# Minibinder design review: a clostridial MBL fold metallo-hydrolase

The target is an MBL fold metallo-hydrolase from Clostridia.

Target sequence: MKVCHIYGPYPYRTNTFVCIGEEGAAAVIDPAAKAQEYYDVLTENDAQLKYILLTHGHHDHIASVEQLRRDTGAQLIMSAEDAQLFGMKPDKTYTDGEDIKLDDMTFHVIKTPGHTPGSACLVCGDLMFAGDTLFAGDIGRCDLEGGDYSVMQQSLKKLCQEVTTNVQVLPGHGEFSTMDEEKANNRYLQ

Starting binder: MRKPRGFPAPWVTAVIRNDDGTLTIVRVPSEDVEIASENTVDVKIDGVWVTVSADKVRFEFPAN

Co-folded model of the target and the binder:
């Protein structure tokens, strides 16, 4: 598969991604950028958007969700808890541990509440889209609406137990890292 | 210090939108991309660091 990394706008500069499968089906992770950025990527790759996959429902991760759905017919998938909290109406909600298949891509869902009640990580091959659960050397804040640090601690323990390979960590903000680096050096995973 | 940082591959393709609407498309080592400020990214192109607006660049890489 091919992955396109796009920055959302200042001040959050959210990391958003287009994942393009070998048969031209695409998924967008956390569409924080302007819709035109996604149309340009899709057109250049002769790809069609099938899924919009949210790590969580915060404002800076969802800017183009409704426009992309309207213009492409792509299915919105997110956790039910965040759909409820943020007043969104997905086409489907995540089941913990499920696989979402698209071409050669398999997105494995790990529910990791703490930053939000509906936060999830998506593992696809050697990549993990961690949203605001796990950052390079840090974790997502838990003091916003629906956040819970005790729940986050449980989720981080679960994440470390379930992710046993050295996946690349692609967070919602900041630099990328690896799961081995985070397990070794991130104090919140100790 | 020359190991790949940030990106999943040792090389990344930078797609930069120029002011005239054309694209600059370059393959660079992953360590030759740095966050410069809140709104800018530095990319080292042919040995020269170029500062680009974050909203005018995207990065492409293969994944397994």
């Amino acid at each position: 598969m091919k992955v396109c990394h796009i920055y959302g706008p200042y001040p959050y500069r959210t990391n958003t991604f287009v994942c393009i499968g070998e048969e031209g089906a695409a998924a967008v992770i956390d569409p924080a950028a302007k819709a035109q950025e996604y149309y340009d990527v899709l057109t250049e790759n002769d790809a069609q958007l099938k899924y919009i996959l949210l790590t969580h429902g915060h404002h800076d991760h969802i800017a183009s969700v409704e426009q992309l759905r309207r213009d492409t017919g792509a299915q919105l998938i997110m956790s039910a808890e965040d759909a409820q909290l943020f007043g969104m109406k997905p086409d489907k909600t995540y089941t913990d541990g499920e696989d979402i298949k698209l071409d050669d891509m398999t997105f494995h869902v790990i529910k990791t509440p703490g930053h939000t009640p509906g936060s999830a990580c998506l593992v696809c091959g050697d990549l993990m889209f961690a949203g605001d659960t796990l950052f390079a050397g840090d974790i997502g804040r838990c003091d916003l609406e629906g956040g819970d640090y005790s729940v986050m601690q449980q989720s981080l323990k679960k994440l470390c137990q379930e992710v046993t390979t050295n996946v690349q960590v692609l967070p919602g903000h900041g630099e990328f890292s690896t799961m081995d680096e985070e397990k070794a050096n991130n104090r919140y995973l100790q | 210090m020359r190991k790949p940082r940030g990106f999943p591959a040792p090389w990344v393709t930078a797609v930069i939108r120029n002011d005239d609407g054309t694209l600059t498309i370059v393959r660079v080592p992953s360590e030759d991309v740095e966050i410069a400020s809140e709104n800018t990214v530095d990319v080292k192109i042919d040995g020269v660091w170029v500062t680009v607006s974050a909203d005018k660049v995207r990065f492409e890489f293969p994944a397994n």

All structures and binding outcomes here are computed predictions, and none comes from an assay.

## The binder's C-terminal strand and the contact with target Y10

When R58→S + E60→A is introduced into the starting binder, our initial reference, predicted binding declines sharply. In the reference, binder R58 lies against target I6 and V41 and forms a salt bridge with E44. Binder E60 touches target C4 and pairs with K2, though it also sits near the like-charged E44. The variant has no reliable pose, plausibly because such short side chains supply neither the charges nor the packing.

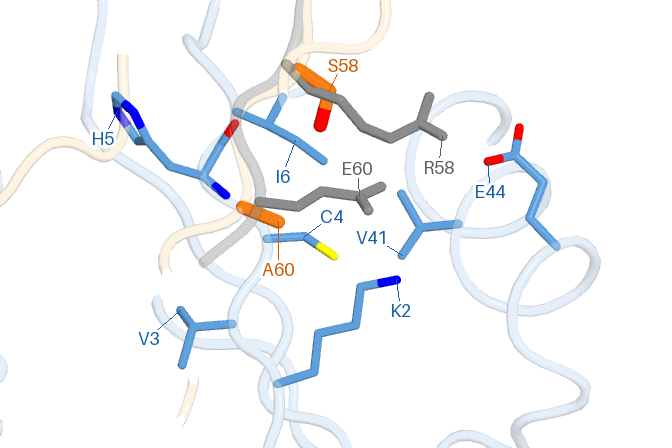
R58→S + E60→A overlaid on the reference pose near target K2, C4, I6, V41 and E44, with old side chains gray, new ones orange and target residues blue. The close-ups each come from a single predicted structure, whose polar contacts are dashed; the text follows the consensus of the predictions, so the two can differ.

As a variant of the reference, R58→L + F59→L is a much weaker predicted binder. Binder F59 normally rests against target Y7 and makes a backbone hydrogen bond with H5. Leucine keeps hydrophobic bulk but offers no charge at 58 and no ring at 59. Either loss could explain why the model finds no dependable pose.

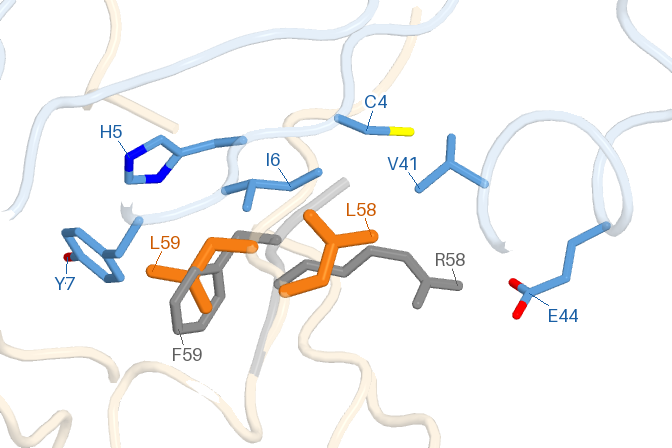
R58→L + F59→L overlaid on the reference pose near target H5, I6, Y7 and E44.

Carrying R17→A + N39→I, the binder is expected to attach far less firmly. Binder R17 loses its salt bridge with target D40. Isoleucine at 39 still touches target Y10, as asparagine does, but neighboring binder E38 loses its hydrogen bond to that tyrosine. The lost polar contacts may account for the decline.

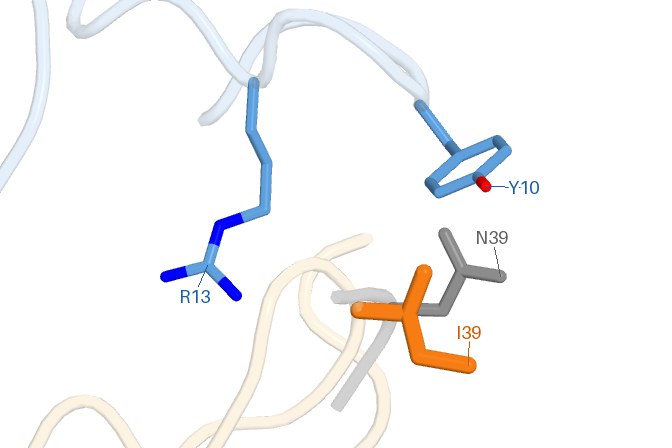
N39→I beside target Y10 and R13.

With F59→P + E60→D, predicted binding falls steeply, and no pose is credible. Proline lacks the amide hydrogen used in strand pairing and probably disrupts the backbone link to target H5. Aspartate keeps the charge at 60 but may be too short to reach target K2.

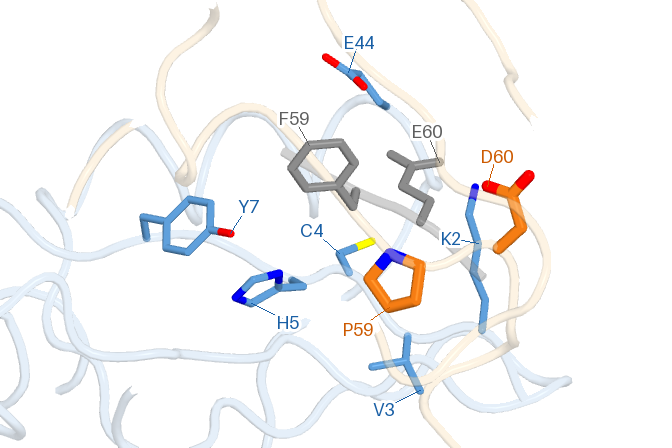
F59→P + E60→D overlaid on the reference pose near target K2, C4, H5 and Y7.

The L23→F + R58→H variant is also a far weaker predicted binder, again without a trustworthy pose. Binder L23 has no stable target contact, so any effect there is probably indirect. Histidine, shorter than arginine and mostly neutral, is a poor partner for target E44. Every replacement of R58 accompanies a large loss, although none is tested alone.

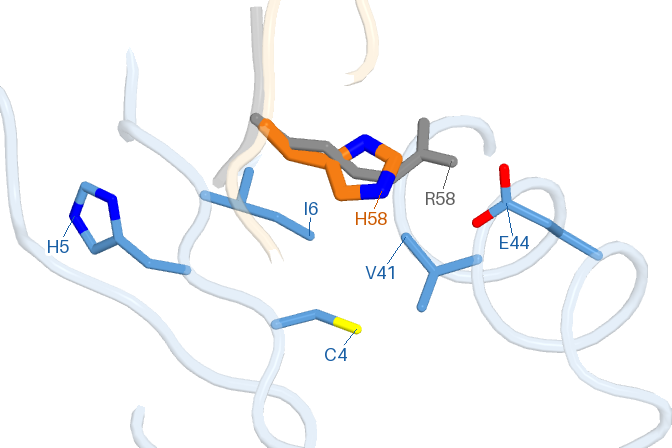
R58→H near target I6, V41 and E44.

## The binder's N-terminal loop and the surface around target Y7

Carrying R5→M + W11→F, the binder is predicted to attach much more firmly, and this variant becomes the reference. Binder R5 makes no lasting contact, whereas M5 nestles against target Y7, E175 and F176 and forms a backbone hydrogen bond with F176. A flexible, nonpolar side chain suits this aromatic surface, and the gain comes despite binder E38 losing contact with target Y10. Position 11 stays off the target, so M5 is the likelier cause, though an indirect contribution from F11 remains possible.

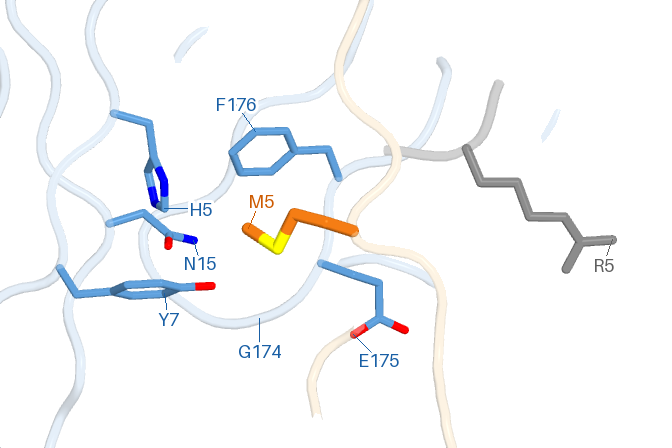
R5→M near target Y7, E175 and F176, with the previous binder overlaid on the new pose.

When A54→V + D55→Y is introduced, predicted binding drops sharply. Binder A54 sits against target Y7 and R13, while D55 only grazes R13 and E37. The variant cannot be placed with confidence. Enlarging both residues may crowd this loop, and tyrosine also removes a negative charge near target R13.

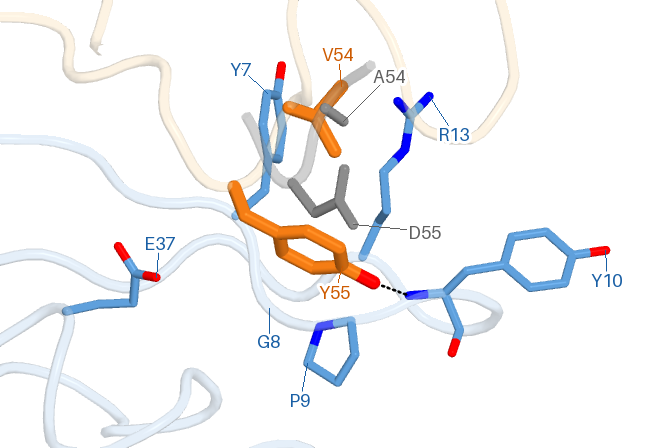
A54→V + D55→Y near target Y7, Y10, R13 and E37.

G6→K + P62→E gives a stronger predicted binder and is carried forward. Both original residues only brush the target. Binder K6 now lies along target F176 and forms a salt bridge with E181, a good use of lysine's hydrocarbon stem and charged tip. Binder E62 leans on target K2, and binder P8 gains contact with target L170 and F176. Either mutation could contribute.

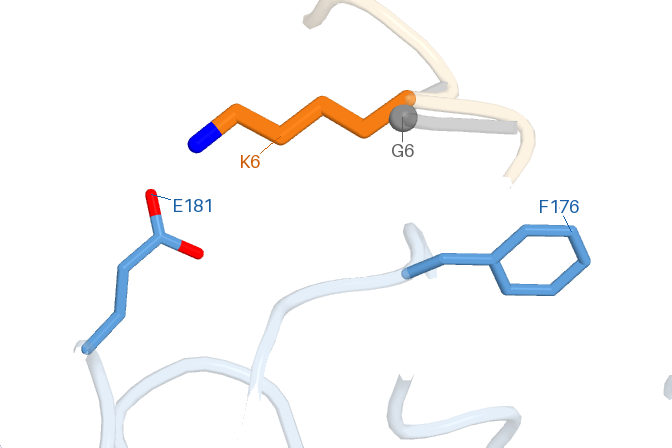
G6→K beside target F176 and E181.

Carrying F7→W + A54→V, the binder is expected to attach less firmly. Binder W7 keeps phenylalanine's contacts with target H5 and F176, and V54 keeps alanine's with Y7 and R13. However, binder M5 loses contact with target Y7 and E175, along with its backbone bond to F176. The added bulk may displace the N-terminal loop. Since V54 allows a pose here, it is less likely to explain the earlier loss of one by itself.

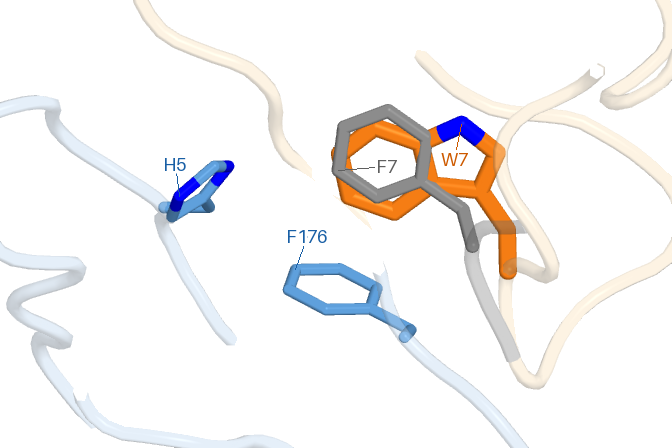
F7→W beside target H5 and F176.

With I35→V + F59→Y, predicted binding declines. The shorter binder V35 gives up isoleucine's contact with target E175 and only skims Y7. Binder Y59 keeps the backbone bond to target H5 and adds packing there, but binder K6 slips off target F176. The losses around E175 and F176 seem to outweigh the new contact.

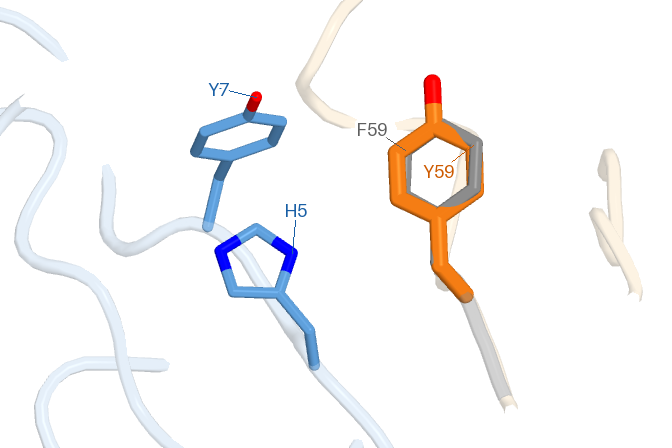
F59→Y beside target H5 and Y7.

## The loops facing target R13 and the strand beside target V3

A54→W + D55→E is a much weaker binder in the prediction. Binder W54 adds target Y10 to its contacts with Y7 and R13, and binder R17, S37 and E38 gain polar links to the target. Yet target R13 loses both the salt bridge from binder D55, present in the current reference, and the hydrogen bond from binder N39. Glutamate keeps the charge but only grazes target E37. This suggests that well-placed side chains around R13 matter more than added contacts.

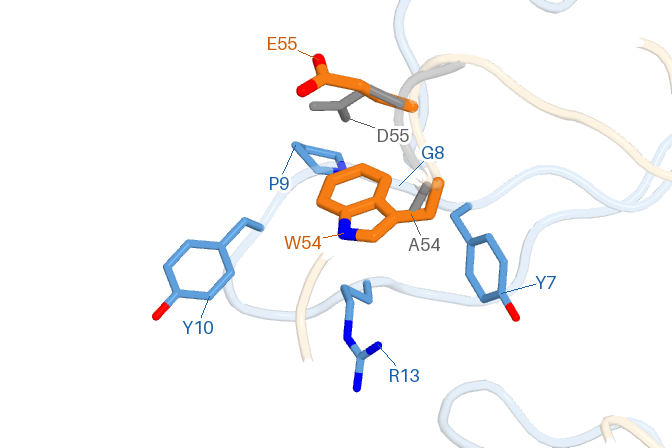
A54→W + D55→E near target Y7, Y10 and R13.

Carrying V41→M + F61→N, the binder is predicted to attach far less firmly and has no settled pose. In the reference, binder V41 touches target Y7, and binder F61 covers target V3 while pairing with its backbone. Asparagine puts a small polar group on a hydrophobic patch, and methionine may fit poorly beside Y7.

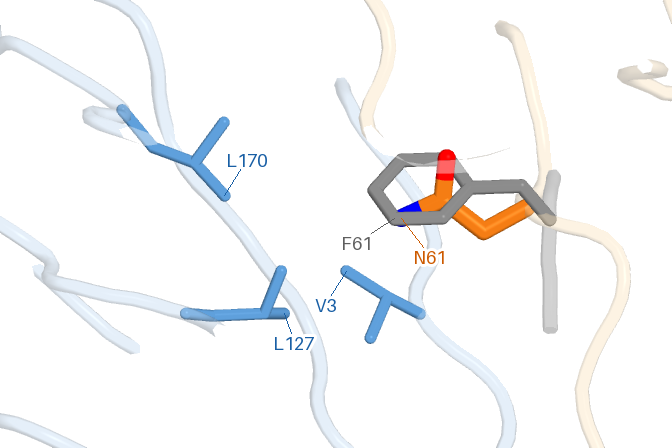
F61→N overlaid on the reference pose near target V3, L127 and L170.

When N39→F + A54→W is introduced, predicted binding weakens. Binder F39 still meets target Y10 but cannot make asparagine's hydrogen bond to R13. Binder W54 touches only target Y7, from which binder M5 and V41 both pull away, perhaps because of crowding. A new salt bridge from binder K3 to target E175 apparently does not compensate.

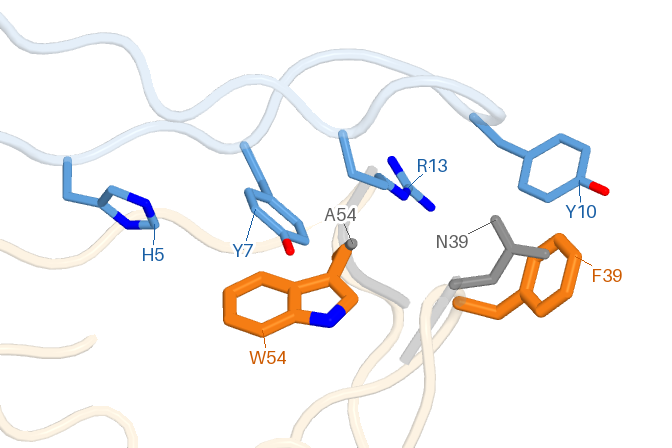
N39→F + A54→W near target Y7, Y10 and R13.

## Contacts near target Q168, Y7 and K2

P8→M + E34→W is a stronger predicted binder and becomes the reference. Binder P8 touches target L127, Q168, L170 and F176, whereas M8 lies against D126 and Q168 and hydrogen-bonds to Q168 through the backbone. Removing proline may free the loop to adjust: binder K3 gains a salt bridge with target E175, and M5 trades target E175 for H5. Meanwhile, binder K6 leaves target F176 and binder F7 leaves target H5. Position 34 makes no persistent contact with either side chain, but its contribution cannot be separated.

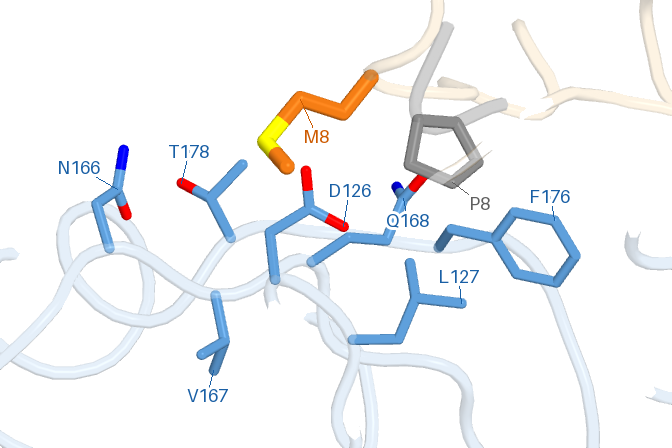
P8→M near target D126, L127, Q168 and F176.

Carrying A54→P + E62→L, the binder is expected to attach about as firmly, and the reference stays. Compact P54 preserves the contacts with target Y7 and R13, and L62 still touches target K2, suggesting that position 62 does not need a charge. Binder M5 loses contact with target H5, and binder E38 loses its backbone bond to target R13, at little apparent net cost.

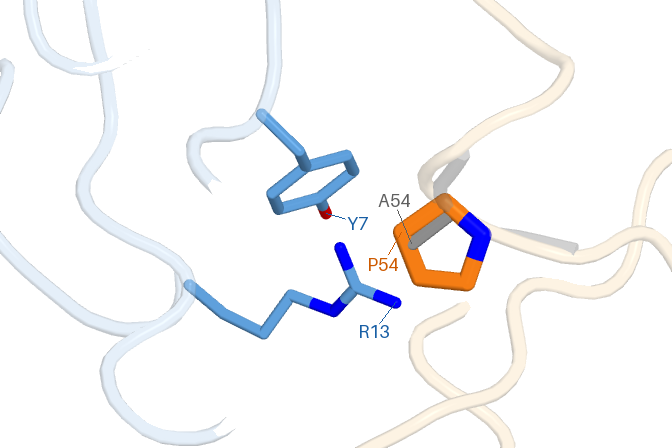
A54→P beside target Y7 and R13.

## What the predictions favor

The best design combines R5→M + W11→F, G6→K + P62→E and P8→M + E34→W. It has a confidently modelled interface and is predicted to bind far better than the starting binder.

Final binder: MRKPMKFMAPFVTAVIRNDDGTLTIVRVPSEDVWIASENTVDVKIDGVWVTVSADKVRFEFEAN

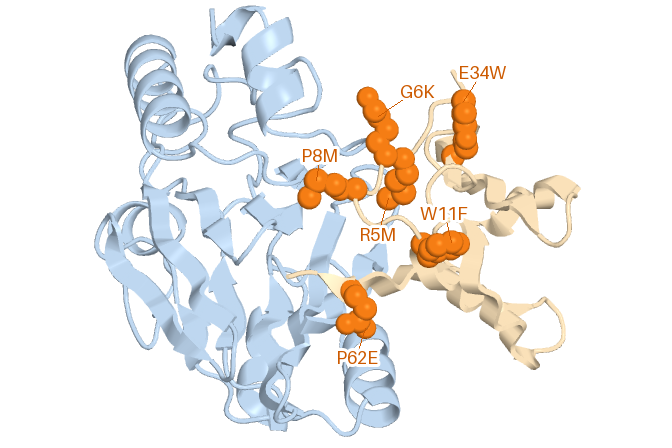
The final complex, with the target pale blue, the binder pale orange and side chains that differ from the start shown as orange spheres.

Because mutations come in pairs, the preferences at individual positions are inferences. The predictions favor an intact C-terminal strand, with binder residues 59, 61 and 63 pairing with the backbone of target H5, V3 and M1. Keep long, charged side chains at binder 58 and 60 for target E44 and K2, and phenylalanine at 59 and 61, the latter covering target V3 and L127.

In the binder's N-terminal loop, they favor methionine at 5 against target H5, Y7 and F176, phenylalanine at 7 against F176, and methionine at 8 beside Q168. Lysines at binder 3 and 6 complement target E175 and E181. Around target Y7, Y10 and R13, keep a compact residue at binder 54, valine at 41, and the polar N39 and D55. Binder I35 is worth retaining for its contact with target E175.

The changes to avoid are proline within the pairing strand, removal of the charges at 58 and 60, a small polar residue at 61, and bulky side chains at 54 or 55.